The starting design is an antibody Fv that rests its VH loops and the third loop of VL against a CobW C-terminal domain-containing protein from Cyanobacteriota. Every structure and binding effect described here comes from prediction, not measurement.

Target: MTGEYNTLLPTQQNEKAQIWIIGTREQVVHLINECYVKRLASDRAKFTPIVPAPFATGKVMTVLMR

Starting design: VH: QVQLVQSGAEVKKPGSSVKVSCKASGGTSPNNVISWVRQAPGQGLEWMGWILPALGITNYAQKFQGRVIITADESSNTAYMELNSLKSEDTAVYYCAKIVQYFDEDDEDDLSLFLDIWGQGTMVTVSS VL: DIVLTQTPLSLPVSLGDQASISCRSSQSLLDSNGYSYLHWYLQKPGQSPKLLIYKVSNRASGVPDRFSGSGSGTDFTLKISRVEAEDLGVYFCSQIDETYITTFGAGTKLELK

This is the structural model for those sequences.
């Protein structure tokens, strides 16, 4: 078992583009809202839940699939 | 609506393993964190771990670290919890539950997190 | 290491009574914005837990207004203004933090005298 980190990327071929937001929780929340306001996302629920970033201790992350 | 349907009850011997499935229907699995919680007979609820299926990211309760493996198959909208080296004290009902993340329309920084949708539970009995 | 302590563990009532259940956290649940992420669940016999109250005082969809939650920081209360038969079961308080680590109280069994 790879502990907390199984896979950081979905399988690739014919996959949607991914927008990754990594930072402090405040930065990530702010950028989710910015993407929504600027219409990069039609709904804020299209982002994954904010989770700890496994490769960046102390940071959090979310992903939007486009 | 979103439903979580779990696999059927299991009877296991000490030292063996069990793998419980949790299939989501009526919703999107990439935007869900699935949490696993168990309840021994007559006891309270005990959190075991969670998975974000879209990214394969997991987190396990320290008590279960090294014995639990939580996985997901996005193509079937199914999460799995495998518990190894079973003991009699692992006899319990095992639940999966969906974590809801909610953004307040009036306060962009206000996120609500709670377990909203629960599976029906899977009884696992460990007996010699 | 958050511990949620519920009192009482058993609460015998008559139908129509008021009921009050306490949940105390070993650490403040207050976030930087002044919110406490404490939730209440009801588990009826043979059923999964169901969300009753989220974020201290917000009723989940379909929950009657005879249920109310209050509190902040470390001390939280669930009240039922007039107990009905469908309200019997075990009530759990719970918290989930920003890393989705989840803690539950031991439960309070609401039962008929």
């Amino acid at each position: 078992m790879t502990g907390e980190y199984n896979t950081l990327l979905p399988t690739q071929q014919n996959e949607k583009a991914q927008i990754w937001i990594i930072g402090t929780r405040e930065q990530v929340v702010h950028l989710i809202n910015e993407c929504y306001v600027k219409r990069l996302a039609s709904d804020r629920a299209k982002f994954t839940p904010i989770v700890p970033a496994p490769f960046a201790t102390g940071k959090v992350m979310t992903v939007l699939m486009r | 609506q979103v439903q979580l349907v779990q696999s059927g009850a299991e009877v296991k011997k000490p030292g063996s393993s069990v793998k419980v499935s949790c299939k989501a229907s009526g919703g999107t699995s990439p935007n869900n964190v699935i949490s696993w919680v168990r309840q021994a007979p007559g006891q309270g609820l005990e959190w075991m771990g969670w998975i974000l299926p879209a990214l394969g990211i997991t987190n396990y309760a320290q008590k279960f670290q090294g014995r639990v493996i939580i996985t997901a198959d996005e193509s079937s909208n199914t999460a799995y919890m495998e518990l190894n080296s079973l003991k009699s004290e692992d006899t319990a009902v095992y639940y999966c539950a969906k974590i809801v993340q909610y953004f307040d329309e009036d306060d962009e920084d206000d996120l609500s997190l709670f377990l909203d949708i629960w599976g029906q539970g899977t009884m696992v009995t460990v007996s010699s | 290491d958050i511990v949620l302590t519920q009192t009482p563990l058993s609460l015998p009532v008559s139908l129509g009574d008021q009921a009050s259940i306490s949940c105390r956290s070993s650490q403040s649940l207050l976030d930087s914005n002044g919110y406490s992420y404490l939730h209440w669940y009801l588990q009826k016999p043979g059923q999964s837990p169901k969300l009753l109250i989220y974020k201290v005082s917000n009723r989940a969809s379909g929950v009657p207004d005879r249920f109310s939650g209050s509190g902040s920081g470390t001390d939280f209360t669930l009240k039922i203004s007039r107990v009905e038969a469908e309200d019997l079961g075990v009530y759990f308080c719970s918290q989930i933090d920003e890393t989705y680590i989840t803690t539950f109280g031991a439960g309070t069994k609401l039962e008929l005298k």

Numbering is sequential along each chain; binder residues carry a VH or VL label, and unlabelled residues are the target's. The Fv gathers around the target loop from Thr48 to Pro54. VH Val33, VH Trp50, VH Leu52 and VH Ile57 lie against it, while VH Gln101 and VL Tyr100 hydrogen-bond to the backbone of Ile50. On one side, VH Leu55 reaches Val63 in a strand. On the other, CDR-H3 meets the helical residues Val29, Ile32 and Asn33, and VL Glu98 forms a salt bridge with Arg25.

## Design 1: VH T58I + L111Q

VH Thr58 only brushes the target's N-terminal stretch, while VH Leu111 in CDR-H3 rests on Val29. With isoleucine and glutamine in their places, the modelled interaction is about as strong as in the starting design, which remains the running best.

VH Ile58 is still peripheral, and VH Gln111 merely grazes Arg25, Val29 and Ile50. A new hydrogen bond from VH Glu108 to Asn33 may offset the lost packing.

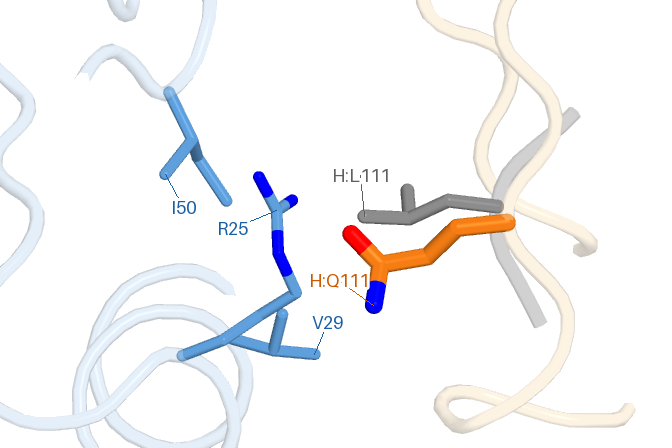
VH L111Q near Arg25, Val29 and Ile50, with the old side chain gray, the new one orange and target residues blue. These views use one predicted model apiece and draw its polar contacts as dashes; the text counts only contacts that most of the models share.

## Design 2: VH I57L + E108Y

VH Ile57 in CDR-H2 touches Leu8 and Pro54; VH Glu108 in CDR-H3 lies against Asn33 and hydrogen-bonds to it through its own backbone. The edits leave the modelled interaction essentially unchanged.

VH Leu57 keeps Pro54 and trades Leu8 for Tyr5, Thr7 and Val51. VH Tyr108 meets Asn33 and Arg44 but lacks the backbone bond. This looks like an exchange of contacts of similar worth.

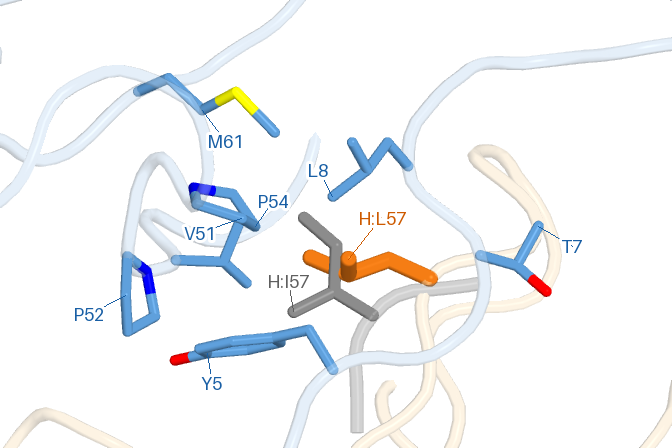
VH I57L among target residues including Tyr5, Leu8, Val51 and Pro54.

## Design 3: VH L111M

Flexible, unbranched methionine replaces VH Leu111, the partner of Val29. There is no appreciable change in the modelled interaction.

VH Met111 gives up Val29 and only skims Arg25. VH Phe103 leaves Arg44 and picks up Val29 and Ile50, so a neighbour may be covering the vacated hydrophobic surface.

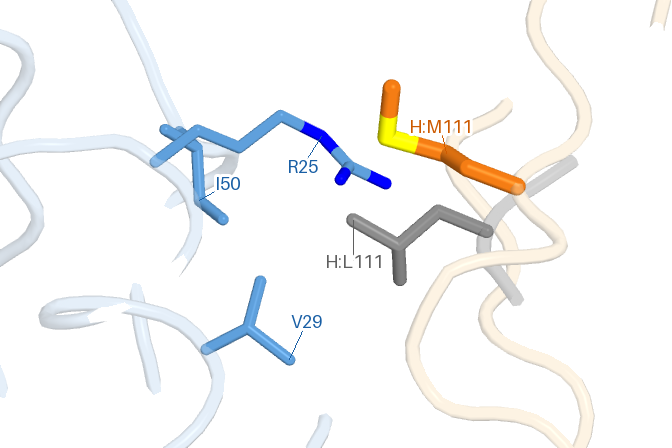
VH L111M beside Arg25, Val29 and Ile50.

## Design 4: VH L55E + I57L

Both edits fall in CDR-H2, where VH Leu55 covers Val63 and VH Ile57 contacts Leu8 and Pro54. The modelled interaction gets weaker.

No reliable pose emerges, so the new contacts are unknown. Since VH I57L was tolerated in design 2, suspicion falls on the glutamate: a charge set against valine would shed water without gaining a polar partner.

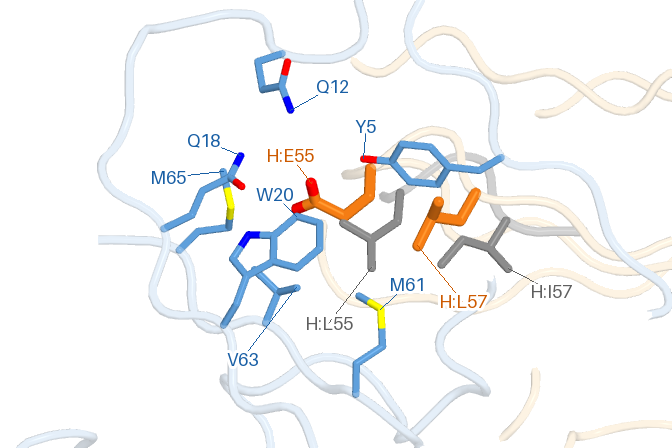
VH L55E + I57L with target residues including Trp20, Met61, Val63 and Met65.

## Design 5: VH L52M + L111I

These hydrophobic swaps alter VH Leu52, which sits on Thr48 and Val51 in the central loop, and VH Leu111, on Val29. The modelled interaction stays level with the running best.

VH Met52 keeps the old partners and adds Pro49, VH Ile111 holds Val29, and VH Trp50 loses Pro52. Side chains of similar volume and chemistry seem to do much the same job here.

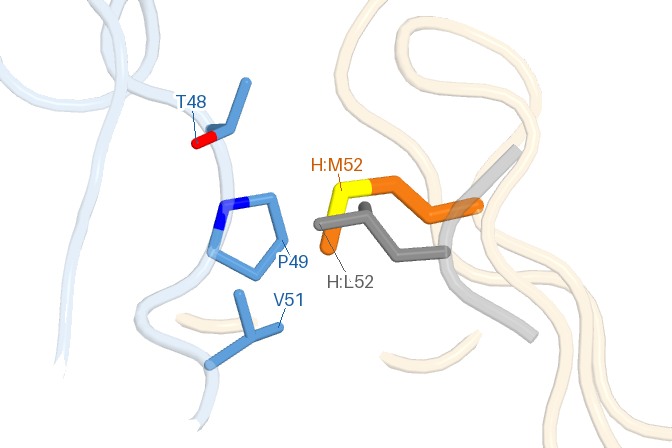
VH L52M against Thr48, Pro49 and Val51.

## Design 6: VL Y100W

VL Tyr100 in CDR-L3 lies against Ile50 and Val51 and hydrogen-bonds to the Ile50 backbone. Enlarging it to tryptophan makes the modelled interaction neither clearly stronger nor weaker.

VL Trp100 preserves the hydrogen bond, as its ring NH allows, but now leans on Pro49. CDR-H2 gains contacts near the target's N-terminus, while VL Glu98 loses its packing against Arg25. The bigger ring apparently brings no net benefit.

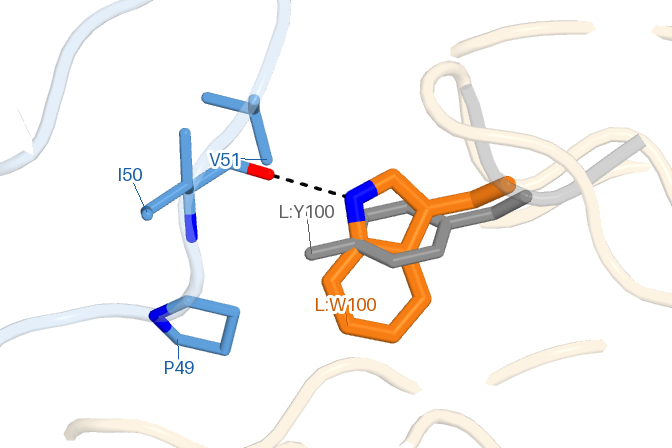
VL Y100W beside Pro49, Ile50 and Val51.

## Design 7: VL Y100L

The same tyrosine becomes leucine, whose side chain can pack but cannot hydrogen-bond to Ile50. The modelled interaction gets stronger, and this design becomes the running best.

VL Leu100 touches just Val51. Elsewhere, VH Trp50 gains Tyr5 and VH Glu108 gains a hydrogen bond to Asn33. A compact aliphatic group may fit this loop better than either aromatic ring. The lost bond may have been worth little, since an interface hydrogen bond generally replaces one to water.

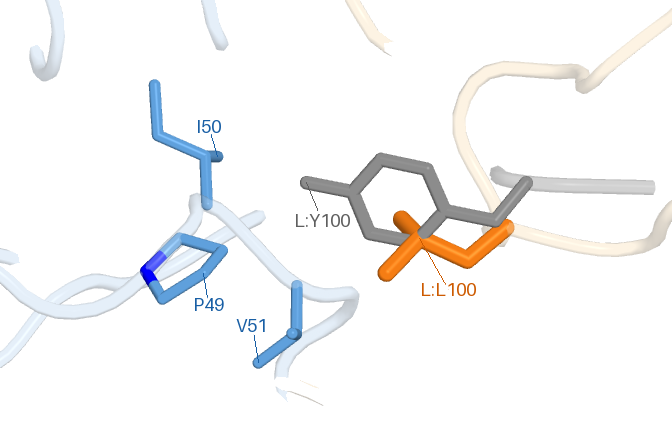
VL Y100L beside Pro49, Ile50 and Val51.

## Design 8: VH A54I + Y102K

With VL Y100L carried forward, the edits fall on VH Ala54, which scarcely reaches Pro10, Thr48 and Met65, and VH Tyr102, which has no lasting target contact. The modelled interaction becomes much stronger, and both edits join the running best.

VH Ile54 now presses on Met65. The pose shifts, VH Leu55 gains Met61, and contacts with Tyr5 and Asn6 disappear. Better hydrophobic coverage of the strand is a plausible cause. VH Lys102 has no steady partner either, though an indirect contribution cannot be excluded.

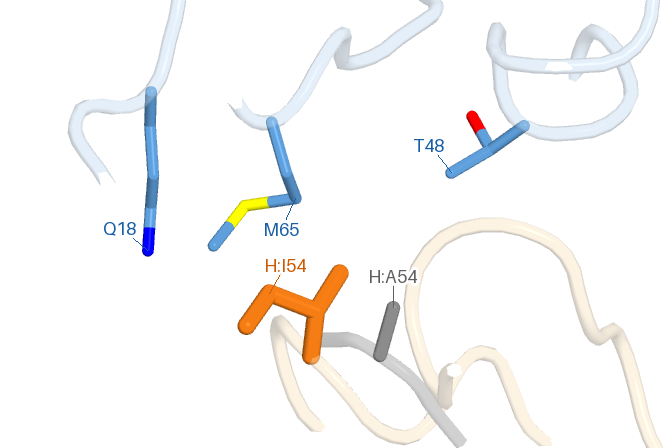
VH A54I near Gln18, Thr48 and Met65.

## Design 9: VH E108P + VL L30V

VH Glu108 meets Asn33 through packing and a backbone hydrogen bond, whereas VL Leu30 in CDR-L1 makes no consistent contact. With proline and valine there, the modelled interaction holds steady.

VH Pro108 loses the packing but retains the bond, presumably through its carbonyl, since proline has no backbone NH. The glutamate side chain therefore seems dispensable.

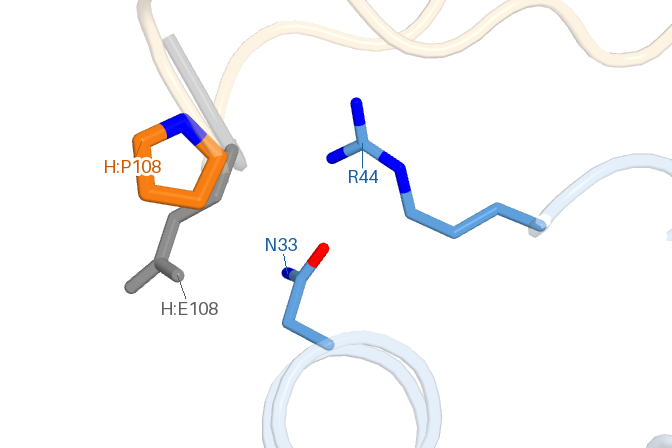
VH E108P near Asn33 and Arg44.

## Design 10: VH I57R

In the running best, VH Ile57 rests on Pro54. Arginine in its place makes the modelled interaction much weaker.

VH Arg57 still touches Pro54 and even hydrogen-bonds to the Pro52 backbone. However, VH Trp50 loses Pro52, and VL Glu98 loses its backbone bond to Arg25. Accommodating a long, charged group at this nonpolar spot probably disturbs more than the new bond repays.

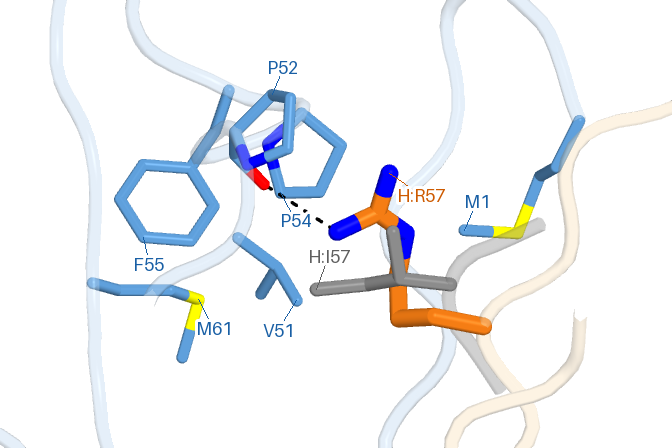
VH I57R among target residues including Val51, Pro52, Pro54 and Phe55.

## Design 11: VH L52Y + VL E98D

VH Leu52, now packed against Thr48, becomes a bulkier tyrosine. VL Glu98, which holds Arg25 by a salt bridge, packing and a backbone hydrogen bond, shortens to aspartate. The result is a weaker modelled interaction.

VH Tyr52 hydrogen-bonds to Thr48 and adds Val51, while VL Asp98 keeps only the backbone bond. The ring may crowd the loop, or the shorter acid may cover Arg25 poorly; this pair cannot separate the two explanations.

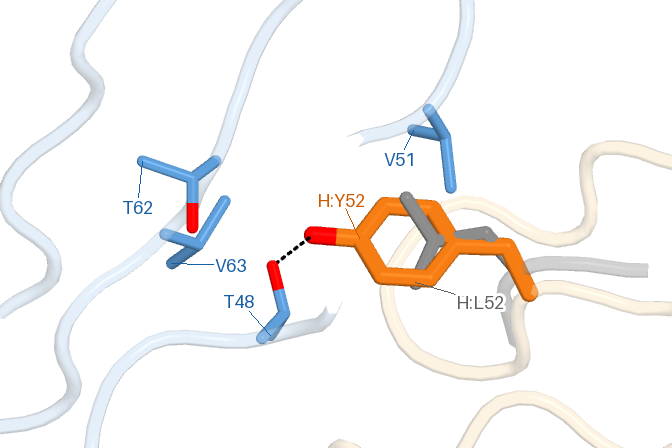
VH L52Y near Thr48, Val51, Thr62 and Val63.

## Design 12: VH P30L + L52W

VH Pro30 in CDR-H1 lightly touches Met65, and VH Leu52 lies on Thr48. When they become leucine and tryptophan, the modelled interaction weakens sharply.

VH Leu30 finds no stable partner. VH Trp52 spreads across Thr48, Val51, Met61 and Val63, but the salt bridge from VL Glu98 to Arg25 is lost. The large ring may act as a wedge despite its extra contacts, although removing proline could also unsettle CDR-H1.

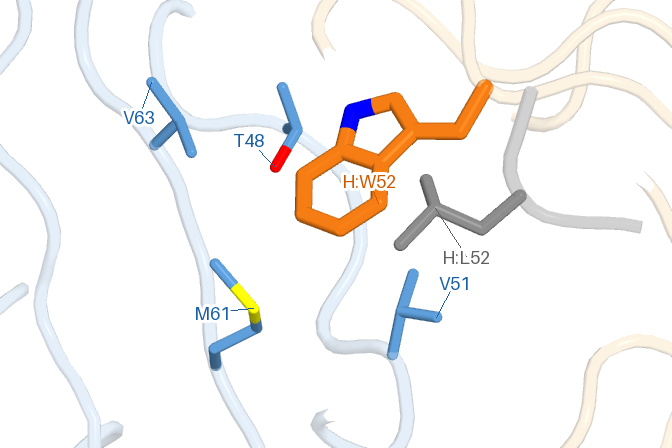
VH L52W with Thr48, Val51, Met61 and Val63.

## Design 13: VH L52D + E108L

Aspartate replaces VH Leu52 against Thr48, and leucine replaces VH Glu108 against Asn33. Compared with the running best, the modelled interaction is far weaker.

VH Asp52 makes only glancing contact with the loop, the pose shifts, and both the VH Trp50 contact with Pro52 and the VH Gln101 bond to the Thr48 backbone go. VH Leu108 preserves the Asn33 contacts, so the likelier cause is a short, charged group where hydrophobic packing used to be.

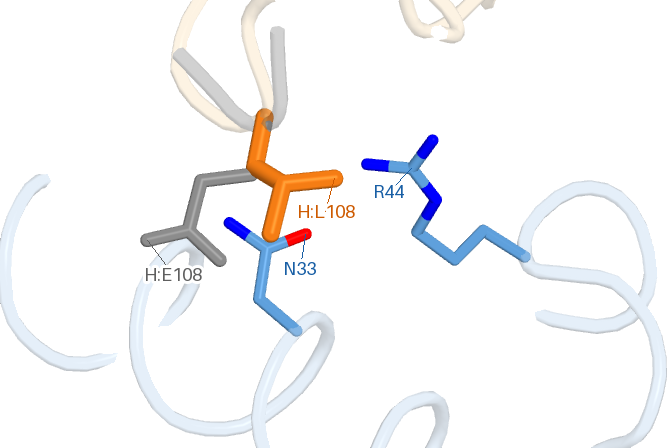
VH E108L near Asn33 and Arg44.

## Design 14: VH I54A + E108P

VH Ile54, on Met65, returns to alanine, while VH Glu108, on Asn33, again becomes proline. Together they weaken the modelled interaction.

VH Ala54 hardly reaches Pro10 and Met65, and the pose moves. VH Pro108 keeps the backbone bond, as it did without apparent cost in design 9. That points to the lost isoleucine and supports its role in design 8.

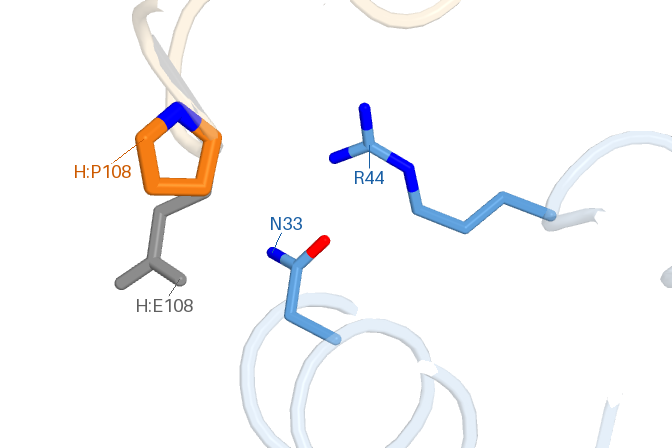
VH E108P shown with Asn33 and Arg44.

## Design 15: VH L111I + VL E98K

VH Leu111, which only grazes Val29 and Ile50 in the running best, becomes isoleucine. VL Glu98, the salt-bridge partner of Arg25, reverses its charge. The modelled interaction strengthens, and both edits pass into the running best.

VH Ile111 settles on Val29. VL Lys98 still lies along Arg25, now with like charges close together, and VH Glu108 loses its backbone bond to Asn33. Firmer packing may outweigh the repulsion, but the contacts do not fully explain the gain. VH L111I brought no evident improvement in design 5, on a different background, and neither edit can take sole credit.

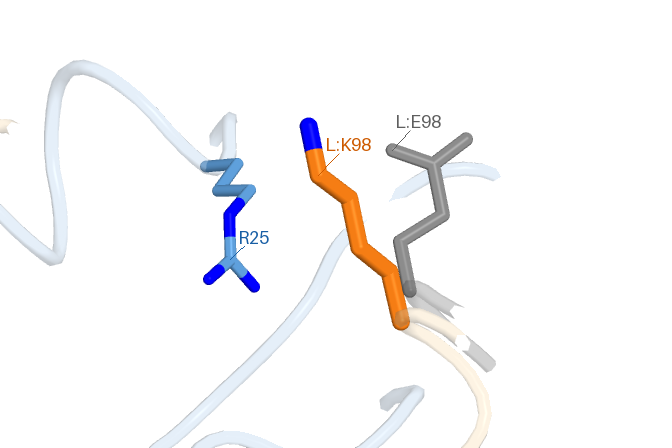
VL E98K beside Arg25.

## Design 16: VH L55P + I57Y

VH Leu55 by now covers Trp20, Met61 and Val63, and VH Ile57 still rests on Pro54. Proline and tyrosine leave the modelled interaction about where it was, so the running best stands.

VH Pro55 keeps Trp20 and Met61 but loses Val63, while VH Tyr57 extends over Pro54, Phe55 and Met61. The larger residue may make up for the smaller one.

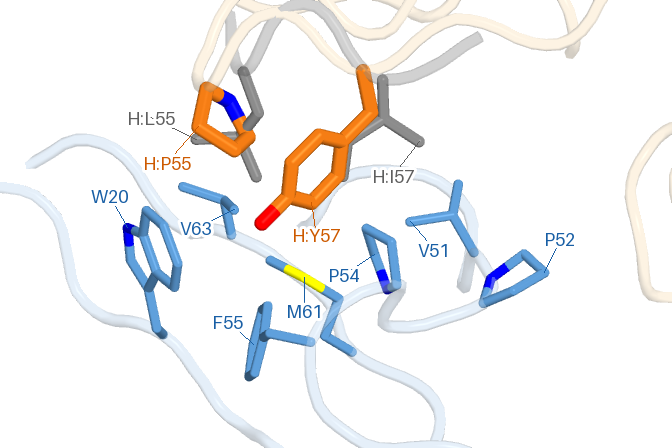
VH L55P + I57Y with target residues including Trp20, Pro54, Phe55, Met61 and Val63.

## What the target wants

The overall best is design 15, carrying VH A54I + Y102K + L111I and VL E98K + Y100L. Its modelled interaction is much stronger than the starting design's, and its interface is predicted with confidence.

Final design: VH: QVQLVQSGAEVKKPGSSVKVSCKASGGTSPNNVISWVRQAPGQGLEWMGWILPILGITNYAQKFQGRVIITADESSNTAYMELNSLKSEDTAVYYCAKIVQKFDEDDEDDISLFLDIWGQGTMVTVSS VL: DIVLTQTPLSLPVSLGDQASISCRSSQSLLDSNGYSYLHWYLQKPGQSPKLLIYKVSNRASGVPDRFSGSGSGTDFTLKISRVEAEDLGVYFCSQIDKTLITTFGAGTKLELK

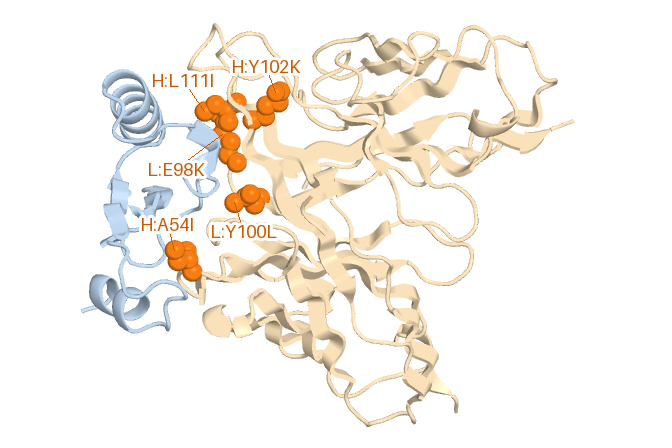
The whole final complex, with the target pale blue, the binder pale orange and side chains that differ from the start as orange spheres.

The predictions favor a hydrophobic CDR-H2 over the central loop and neighbouring strands. VH Trp50 covers Val51 and Pro52, isoleucine at VH 54 reaches Met65, and VH Leu55 spans Trp20, Met61 and Val63. VH 52 suits a medium nonpolar side chain such as leucine or methionine, while VH 57 appears to accept isoleucine, leucine or tyrosine against Pro54. Leucine is favored over tyrosine or tryptophan at VL 100, and VH Gln101, never edited, supplies hydrogen bonds to the loop's backbone.

On the helical side, VH Phe103 meets Ile32 and Arg44, and the favored combination puts VH Ile111 on Val29 with VL Lys98 along Arg25. Length may matter more than charge at VL 98, and VH 108 seems tolerant of varied side chains.

The predictions argue against arginine at VH 57 and, less directly because those edits came in pairs, against acids at VH 52 or VH 55, large rings at VH 52 and alanine at VH 54. Overall they favor nonpolar side chains of the right size over extra hydrogen bonds or sheer bulk.